User: What is the target, and where does the binder sit on it?

Expert: It is a DUF3870 domain-containing protein from Sporomusaceae. The site is mostly helical, mixing hydrophobic side chains with long charged ones, and has a short stretch of strand alongside.

User: The target sequence is: MVDENIVLFSGYAKLPSGTVSAEVYKVMALVVLIDIRTGTIIEADCTLSTRLSERFVLAMLVGKNIQNDNIALIEQINLQYQGAAKKAIINALRIISAKYSLYLQERQKMS

The starting binder, a nanobody, is: QVQLVESGGGSVQAGGSLRLSCAASGYTDSIVFYGWFRQAPGKEREGVAALFRELGDTMYADSVKGRFTVSLDNAKNTVYLQMNSLKPEDTALYYCAALDPALLRDPGGNSYSYWGQGTQVTVSA

Co-folded model of the target and the binder:
Amino acid sequence: MVDENIVLFSGYAKLPSGTVSAEVYKVMALVVLIDIRTGTIIEADCTLSTRLSERFVLAMLVGKNIQNDNIALIEQINLQYQGAAKKAIINALRIISAKYSLYLQERQKMS
Amino acid sequence: QVQLVESGGGSVQAGGSLRLSCAASGYTDSIVFYGWFRQAPGKEREGVAALFRELGDTMYADSVKGRFTVSLDNAKNTVYLQMNSLKPEDTALYYCAALDPALLRDPGGNSYSYWGQGTQVTVSA
Repeated sequence: MVDENIVLFSGYAKLPSGTVSAEVYKVMALVVLIDIRTGTIIEADCTLSTRLSERFVLAMLVGKNIQNDNIALIEQINLQYQGAAKKAIINALRIISAKYSLYLQERQKMS
Repeated sequence: QVQLVESGGGSVQAGGSLRLSCAASGYTDSIVFYGWFRQAPGKEREGVAALFRELGDTMYADSVKGRFTVSLDNAKNTVYLQMNSLKPEDTALYYCAALDPALLRDPGGNSYSYWGQGTQVTVSA
């Protein structure tokens, strides 16, 4: 049974690709479960090349607030994630934050 | 620096259609999404539609789903809002907004980086 206050949001961003098909971008998905009562990220997952990279990103996000901590998270990723996916992670996080804000707008109207 | 200029607003009878345009100029390569917002007299500004550039996915306010469509012409750097089956409740000043990840400095983290000056849409019964 899924708690109605836990909502899934996703953000997608293009990664640099080493594929022979130069016109096809590999897309990284960042997926989060957010407690919409507080904005707290409860769980996170992403499609990176290694489990180490995924664990590192998830550890930065879980427990943080998608609205209040957004800028600090972006700064932390810029500083601590020195890999090719840095921009993609930041872009996906910003997309999730925007989706969350629009979702809250609609939920508040329904109350 | 990015500049956004809306156009295409006007007056129309209920049931009619309008197409809003938002021309973006300047350094637009880093923009990750565009949004349309509106503000009716005496109400708070609300999000209407958003288009996320990486996959082209969209979000709509429930009140406009099925009636409004947002789209982007990358060659012209122009975002459109096609508004069909217009209702008096759609009367508002419509704004285009854009988000540049590098320029978000507001405390809440969700502020759009750029805003247009708005275009008026008036729907008469």

How should I read the comparisons?

Expert: Every effect described rests on how a structure prediction model rates the interface, so structures and outcomes alike are computed, not measured. Each candidate is built on the best design so far, called the reference, and compared with it. Swaps are always in the binder, and numbering runs sequentially along each chain, without an antibody scheme.

User: What happens with Asp57 to Val plus Pro101 to Trp?

Expert: The pair is computed to be strongly unfavorable. In the reference, Asp57 in CDR2 forms a salt bridge with target Lys99, while Pro101 in CDR3 rests against target Arg94 and makes a backbone hydrogen bond to it. The candidate has no reliable pose. Lost charge pairing or added bulk could each be responsible.

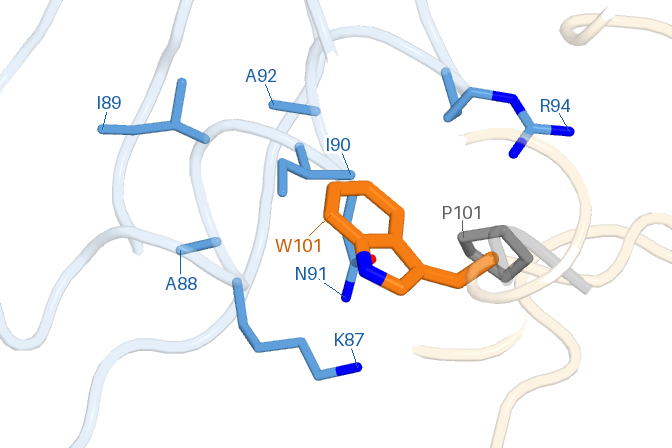
Pro101 to Trp is laid onto the reference pose near target Lys87 to Ala92 and Arg94, with the old side chain gray, the new one orange and target residues blue. These views use one predicted model apiece and draw its polar contacts as dashes; the text counts only contacts that most of the models share.

User: And Phe52 to Met?

Expert: This is expected to be a much weaker binder. Phe52 in CDR2 lies against target Ile95 and Lys99, and with Met the binder cannot be placed confidently. Met is also hydrophobic, so the ring's flat, rigid shape probably matters.

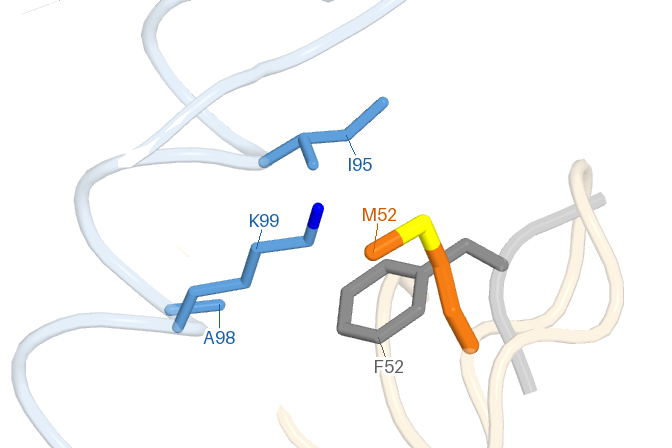
Phe52 to Met is shown with target Ile95, Ala98 and Lys99.

User: What about Phe52 to Asp?

Expert: That swap is computed to be unfavorable. It replaces the ring against target Ile95 and Lys99 with a short, charged group, and the pose becomes uncertain. A nearby lysine apparently does not make an acid a good substitute for that packing.

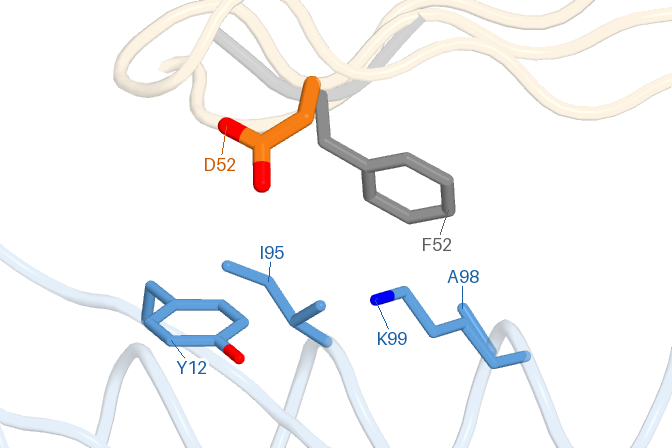
Phe52 to Asp is overlaid on the reference pose beside target Tyr12, Ile95, Ala98 and Lys99.

User: How does Phe52 to Ile fare together with Arg105 to Ala?

Expert: A weaker binder is expected. The ring against target Ile95 and Lys99 goes, as does the light touch of CDR3 Arg105 on target Ile71, and no dependable pose emerges. This fits a preference for Phe52, though the two effects cannot be separated.

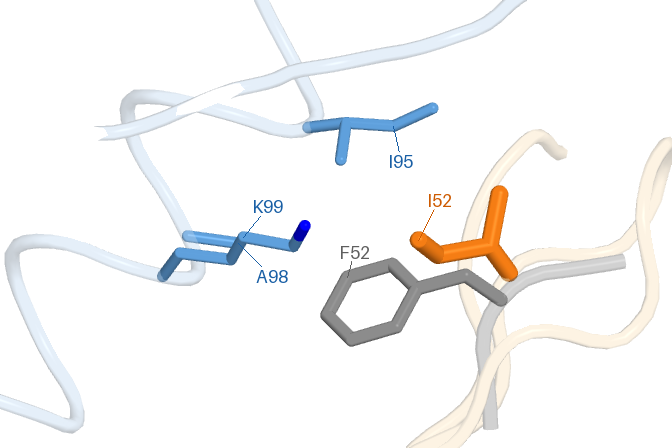
Phe52 to Ile appears with target Ile95, Ala98 and Lys99.

User: What do Met59 to Lys and Gly109 to His do?

Expert: Together they are computed to be very unfavorable. Met59 in CDR2 nestles against target Lys99 and Leu102, whereas Gly109 in CDR3 only grazes the target. The new contacts cannot be trusted, but a positive charge beside target Lys99 is a plausible liability.

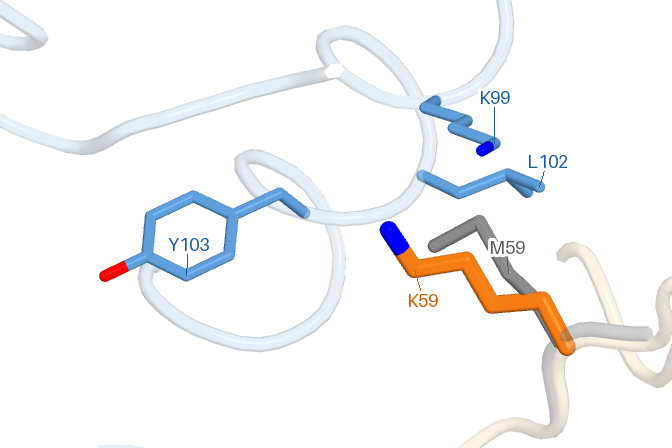
Met59 to Lys is placed on the reference pose near target Lys99, Leu102 and Tyr103.

User: And Gly108 to Glu?

Expert: The swap is computed to be about neutral. Both Gly and Glu at this CDR3 position just brush target Gln67, so the acid seems to add little. The starting design remains the reference.

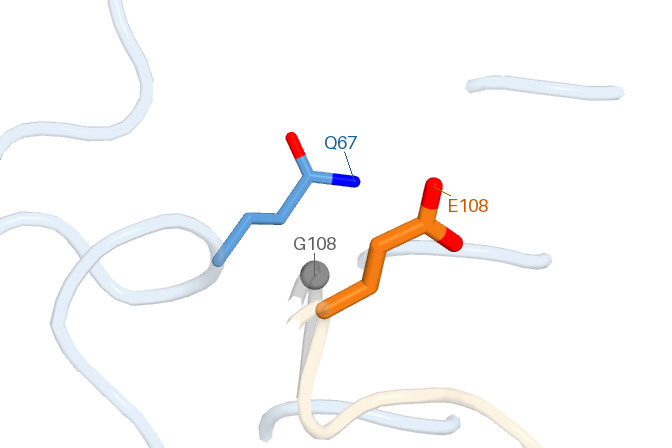
Gly108 to Glu is shown beside target Gln67.

User: What about Gly109 to Tyr?

Expert: This candidate is expected to be a stronger binder and becomes the reference. Gly109 skims target Gln67, Asn70, Arg94 and Ser97, while Tyr makes no lasting contact with the target. The contacts do not explain the gain.

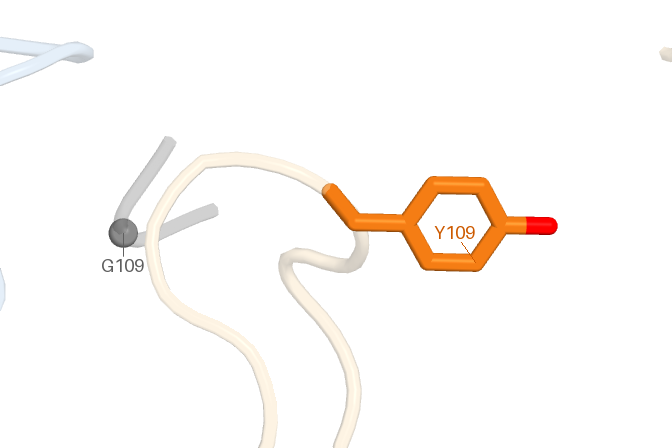
Gly109 to Tyr is shown with the old binder laid onto the new pose and no target residue close enough to draw.

User: What follows from Val32 to Ile with Ser111 to Asp?

Expert: The pair is computed to be strongly favorable, and both swaps carry forward. In CDR1, Ile32 leans on target Asn91 just as Val does. In CDR3, position 111 trades a backbone hydrogen bond to target Arg94 for a hydrogen bond to target Ser97, whose hydroxyl is a natural partner for a carboxylate.

Elsewhere, binder Phe33 gains packing against target Arg94 while binder Pro101 loses it, and binder Met59 reaches target Tyr103. The interface seems to settle differently, but neither swap can take the credit alone.

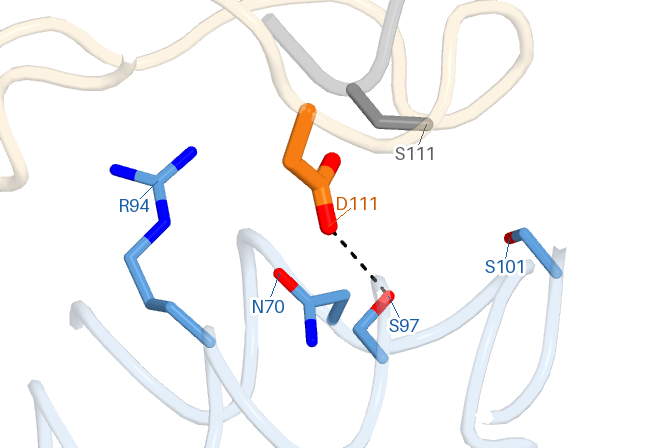
Ser111 to Asp is drawn with target Asn70, Arg94, Ser97 and Ser101.

User: How about Asp106 to Phe?

Expert: It is expected to give a weaker binder. Asp106 in CDR3 hardly reaches target Ile71, and Phe finds no steady partner. The hydrogen bond from binder Asp111 to target Ser97 also disappears, suggesting an indirect effect on the loop's shape.

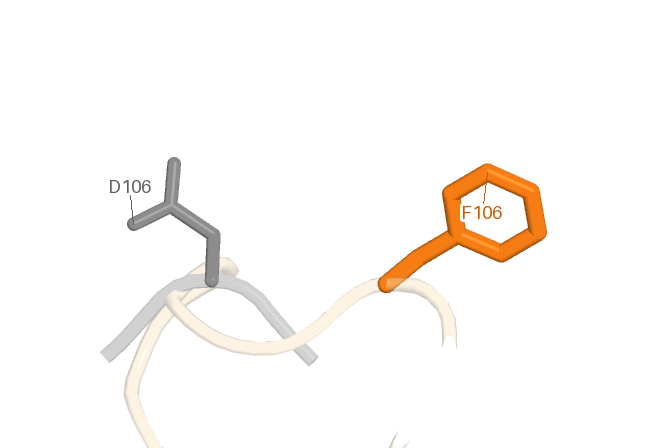
Asp106 to Phe is shown with the old binder overlaid on the new pose and no target residue within drawing range.

User: And Phe52 to Tyr with Glu54 to Asp?

Expert: These CDR2 swaps are computed to be highly unfavorable. Tyr52 keeps contact with target Ile95 and hydrogen bonds to the backbone of target Tyr12, but no longer rests on target Lys99. Glu54 touches target Ala13 and hydrogen bonds to the backbone of target Lys14, whereas the shorter Asp only lies against Lys14.

Binder Phe33 also loses its packing with target Arg94 and Ile95, and binder Asp57 its salt bridge to target Lys99, although binder Asp111 gains a backbone hydrogen bond to target Arg94. The new bonds apparently fail to offset the losses.

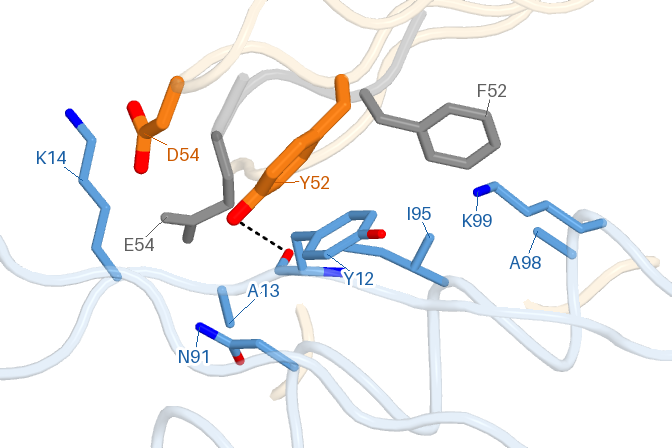
Phe52 to Tyr and Glu54 to Asp appear with target residues including Tyr12, Ala13, Lys14, Ile95 and Lys99.

User: What about Glu54 to Tyr plus Pro101 to Trp?

Expert: A far weaker binder is expected. In the reference, Glu54 bonds to the backbone of target Lys14, and Pro101 has its backbone hydrogen bond to target Arg94. With two large aromatics there, the model finds no convincing placement. Either may be hard to accommodate.

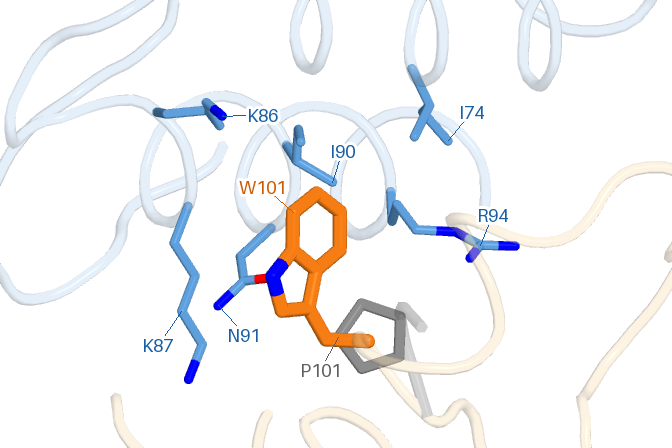
Pro101 to Trp is laid onto the reference pose near target Ile74, Lys86, Lys87, Ile90, Asn91 and Arg94.

User: And Pro101 to Tyr by itself?

Expert: This is computed to be unfavorable. Tyr lies against target Lys87, Ile90 and Asn91, but the backbone hydrogen bond to target Arg94 is gone. Proline's rigidity may hold CDR3 in a shape worth more than the extra packing.

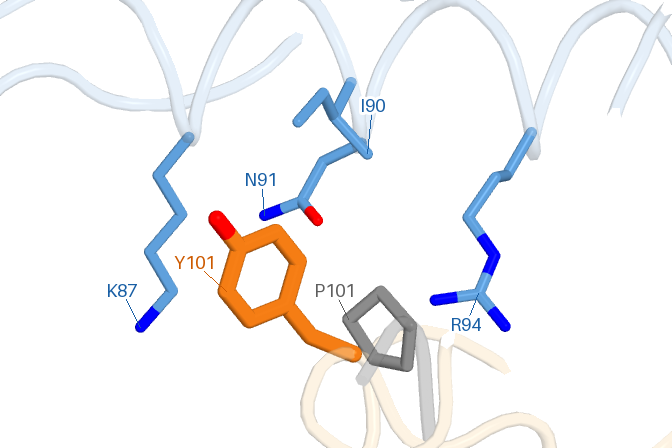
Pro101 to Tyr is shown with target Lys87, Ile90, Asn91 and Arg94.

User: What do Phe33 to Glu and Leu99 to Gln do?

Expert: They are expected to make a much weaker binder. Phe33 in CDR1 covers target Arg94, Ile95 and Ala98, and Leu99 in CDR3 also presses on that arginine. The polar replacements leave the pose unresolved. This patch probably favors nonpolar cover, since arginine offers a hydrocarbon stem as well as a charge.

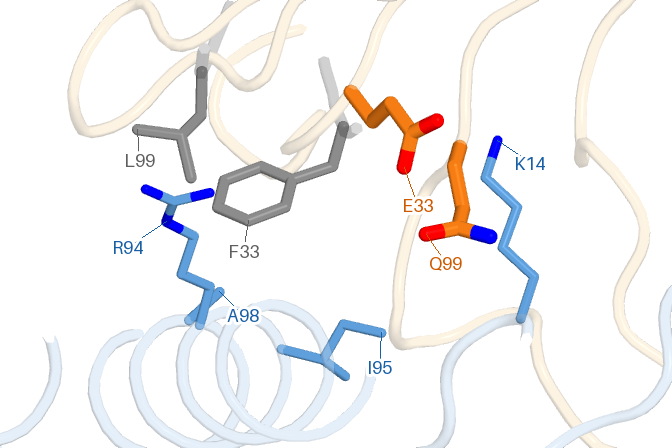
Phe33 to Glu and Leu99 to Gln are drawn with target Lys14, Arg94, Ile95 and Ala98.

User: How does Ile32 to Gly fare?

Expert: It is computed to be strongly unfavorable. Gly removes the side chain that meets target Asn91, and no trustworthy pose remains. Lost packing and a more flexible CDR1 could both contribute.

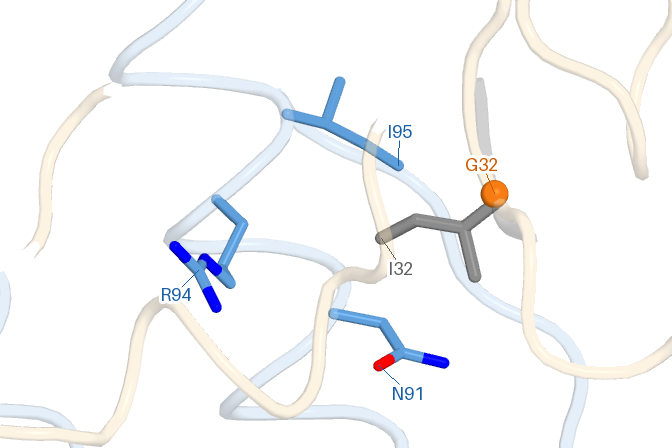
Ile32 to Gly is overlaid on the reference pose near target Asn91, Arg94 and Ile95.

User: What about Pro101 to Lys with Leu103 to Lys?

Expert: This candidate is expected to be a far weaker binder. Both original CDR3 residues make backbone hydrogen bonds to target Arg94, and the lysine version cannot be positioned reliably. Repulsion from target Arg94 and Lys87 is one possible cause, and losing proline's constraint is another.

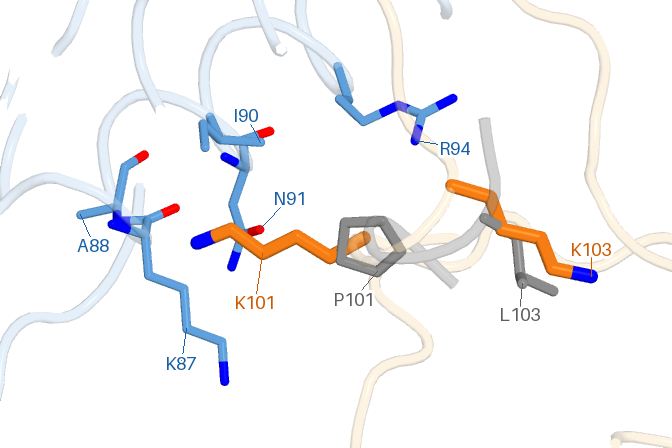
Pro101 to Lys and Leu103 to Lys are placed on the reference pose near target Lys87, Ala88, Ile90, Asn91 and Arg94.

User: And Arg105 to Tyr with Tyr109 to Gly?

Expert: The combination is computed to be favorable and becomes the reference. Arg105 only grazes target Ile71 and Arg94, whereas Tyr105 settles against Ile71, a suitable hydrophobic partner for a ring. Position 109 has no steady target contact either way. The new packing is a plausible reason, but the swap at 105 is not tested alone.

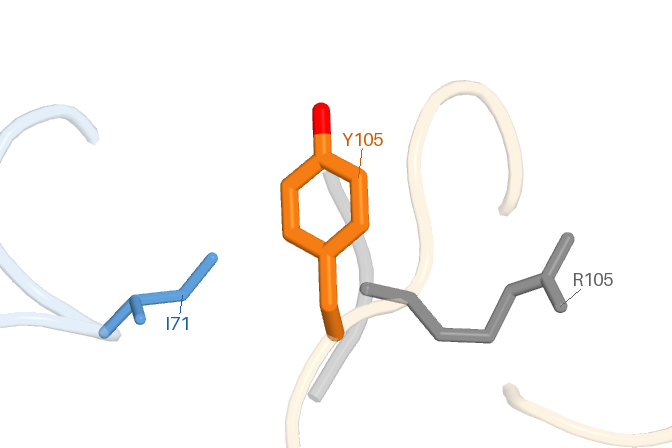
Arg105 to Tyr is shown beside target Ile71.

User: What happens with Leu55 to Pro plus Tyr105 to Val?

Expert: A much weaker binder is expected. Pro55 in CDR2 keeps Leu's contact with target Tyr12, but the smaller Val105 scarcely reaches target Ile71. Binder Glu54 gains a salt bridge with target Lys14 while losing its bond to that residue's backbone and its contact with target Ala13. Binder Asp62 also stops packing against target Glu106. Proline may distort CDR2, and Val may be too short.

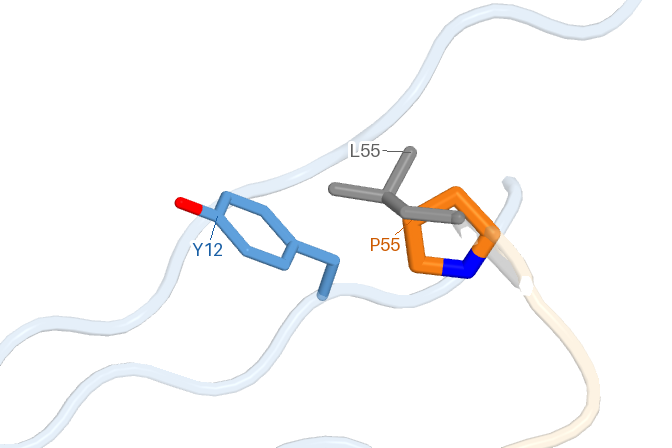
Leu55 to Pro is shown beside target Tyr12.

User: Which design is best overall?

Expert: It carries Val32 to Ile, Arg105 to Tyr and Ser111 to Asp, with position 109 back at Gly. It is expected to be a much stronger binder than the start, and its interface is predicted with confidence.

Its sequence is: QVQLVESGGGSVQAGGSLRLSCAASGYTDSIIFYGWFRQAPGKEREGVAALFRELGDTMYADSVKGRFTVSLDNAKNTVYLQMNSLKPEDTALYYCAALDPALLYDPGGNDYSYWGQGTQVTVSA

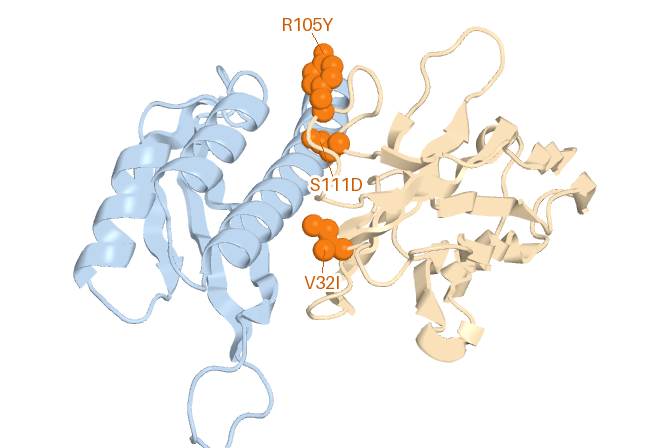
The whole final complex shows the target in pale blue and the binder in pale orange, with side chains that differ from the start as orange spheres.

User: So what does this target want from a binder?

Expert: The predictions favor nonpolar cover along the target helix from Asn91 to Tyr103, supplied by binder Ile32, Phe33, Phe52, Met59 and Leu99. Single swaps support a side chain such as Ile at 32, Phe at 52 and Pro at 101 most directly. An aromatic at 105 against target Ile71 also appears to suit, on the evidence of paired swaps.

Around that core, the favored design has acids with specific partners: binder Glu54 with the backbone of target Lys14, binder Asp57 with target Lys99, and binder Asp111 with target Ser97 and Ser101. Its framework adds a salt bridge from Glu46 to target Lys109, which no candidate tests.

The predictions argue against putting charges into the hydrophobic core, lysines beside the target's basic residues, or bulky rings at binder positions 101 and 106. They also discourage seemingly conservative CDR2 swaps that win one hydrogen bond while disturbing the surrounding contacts.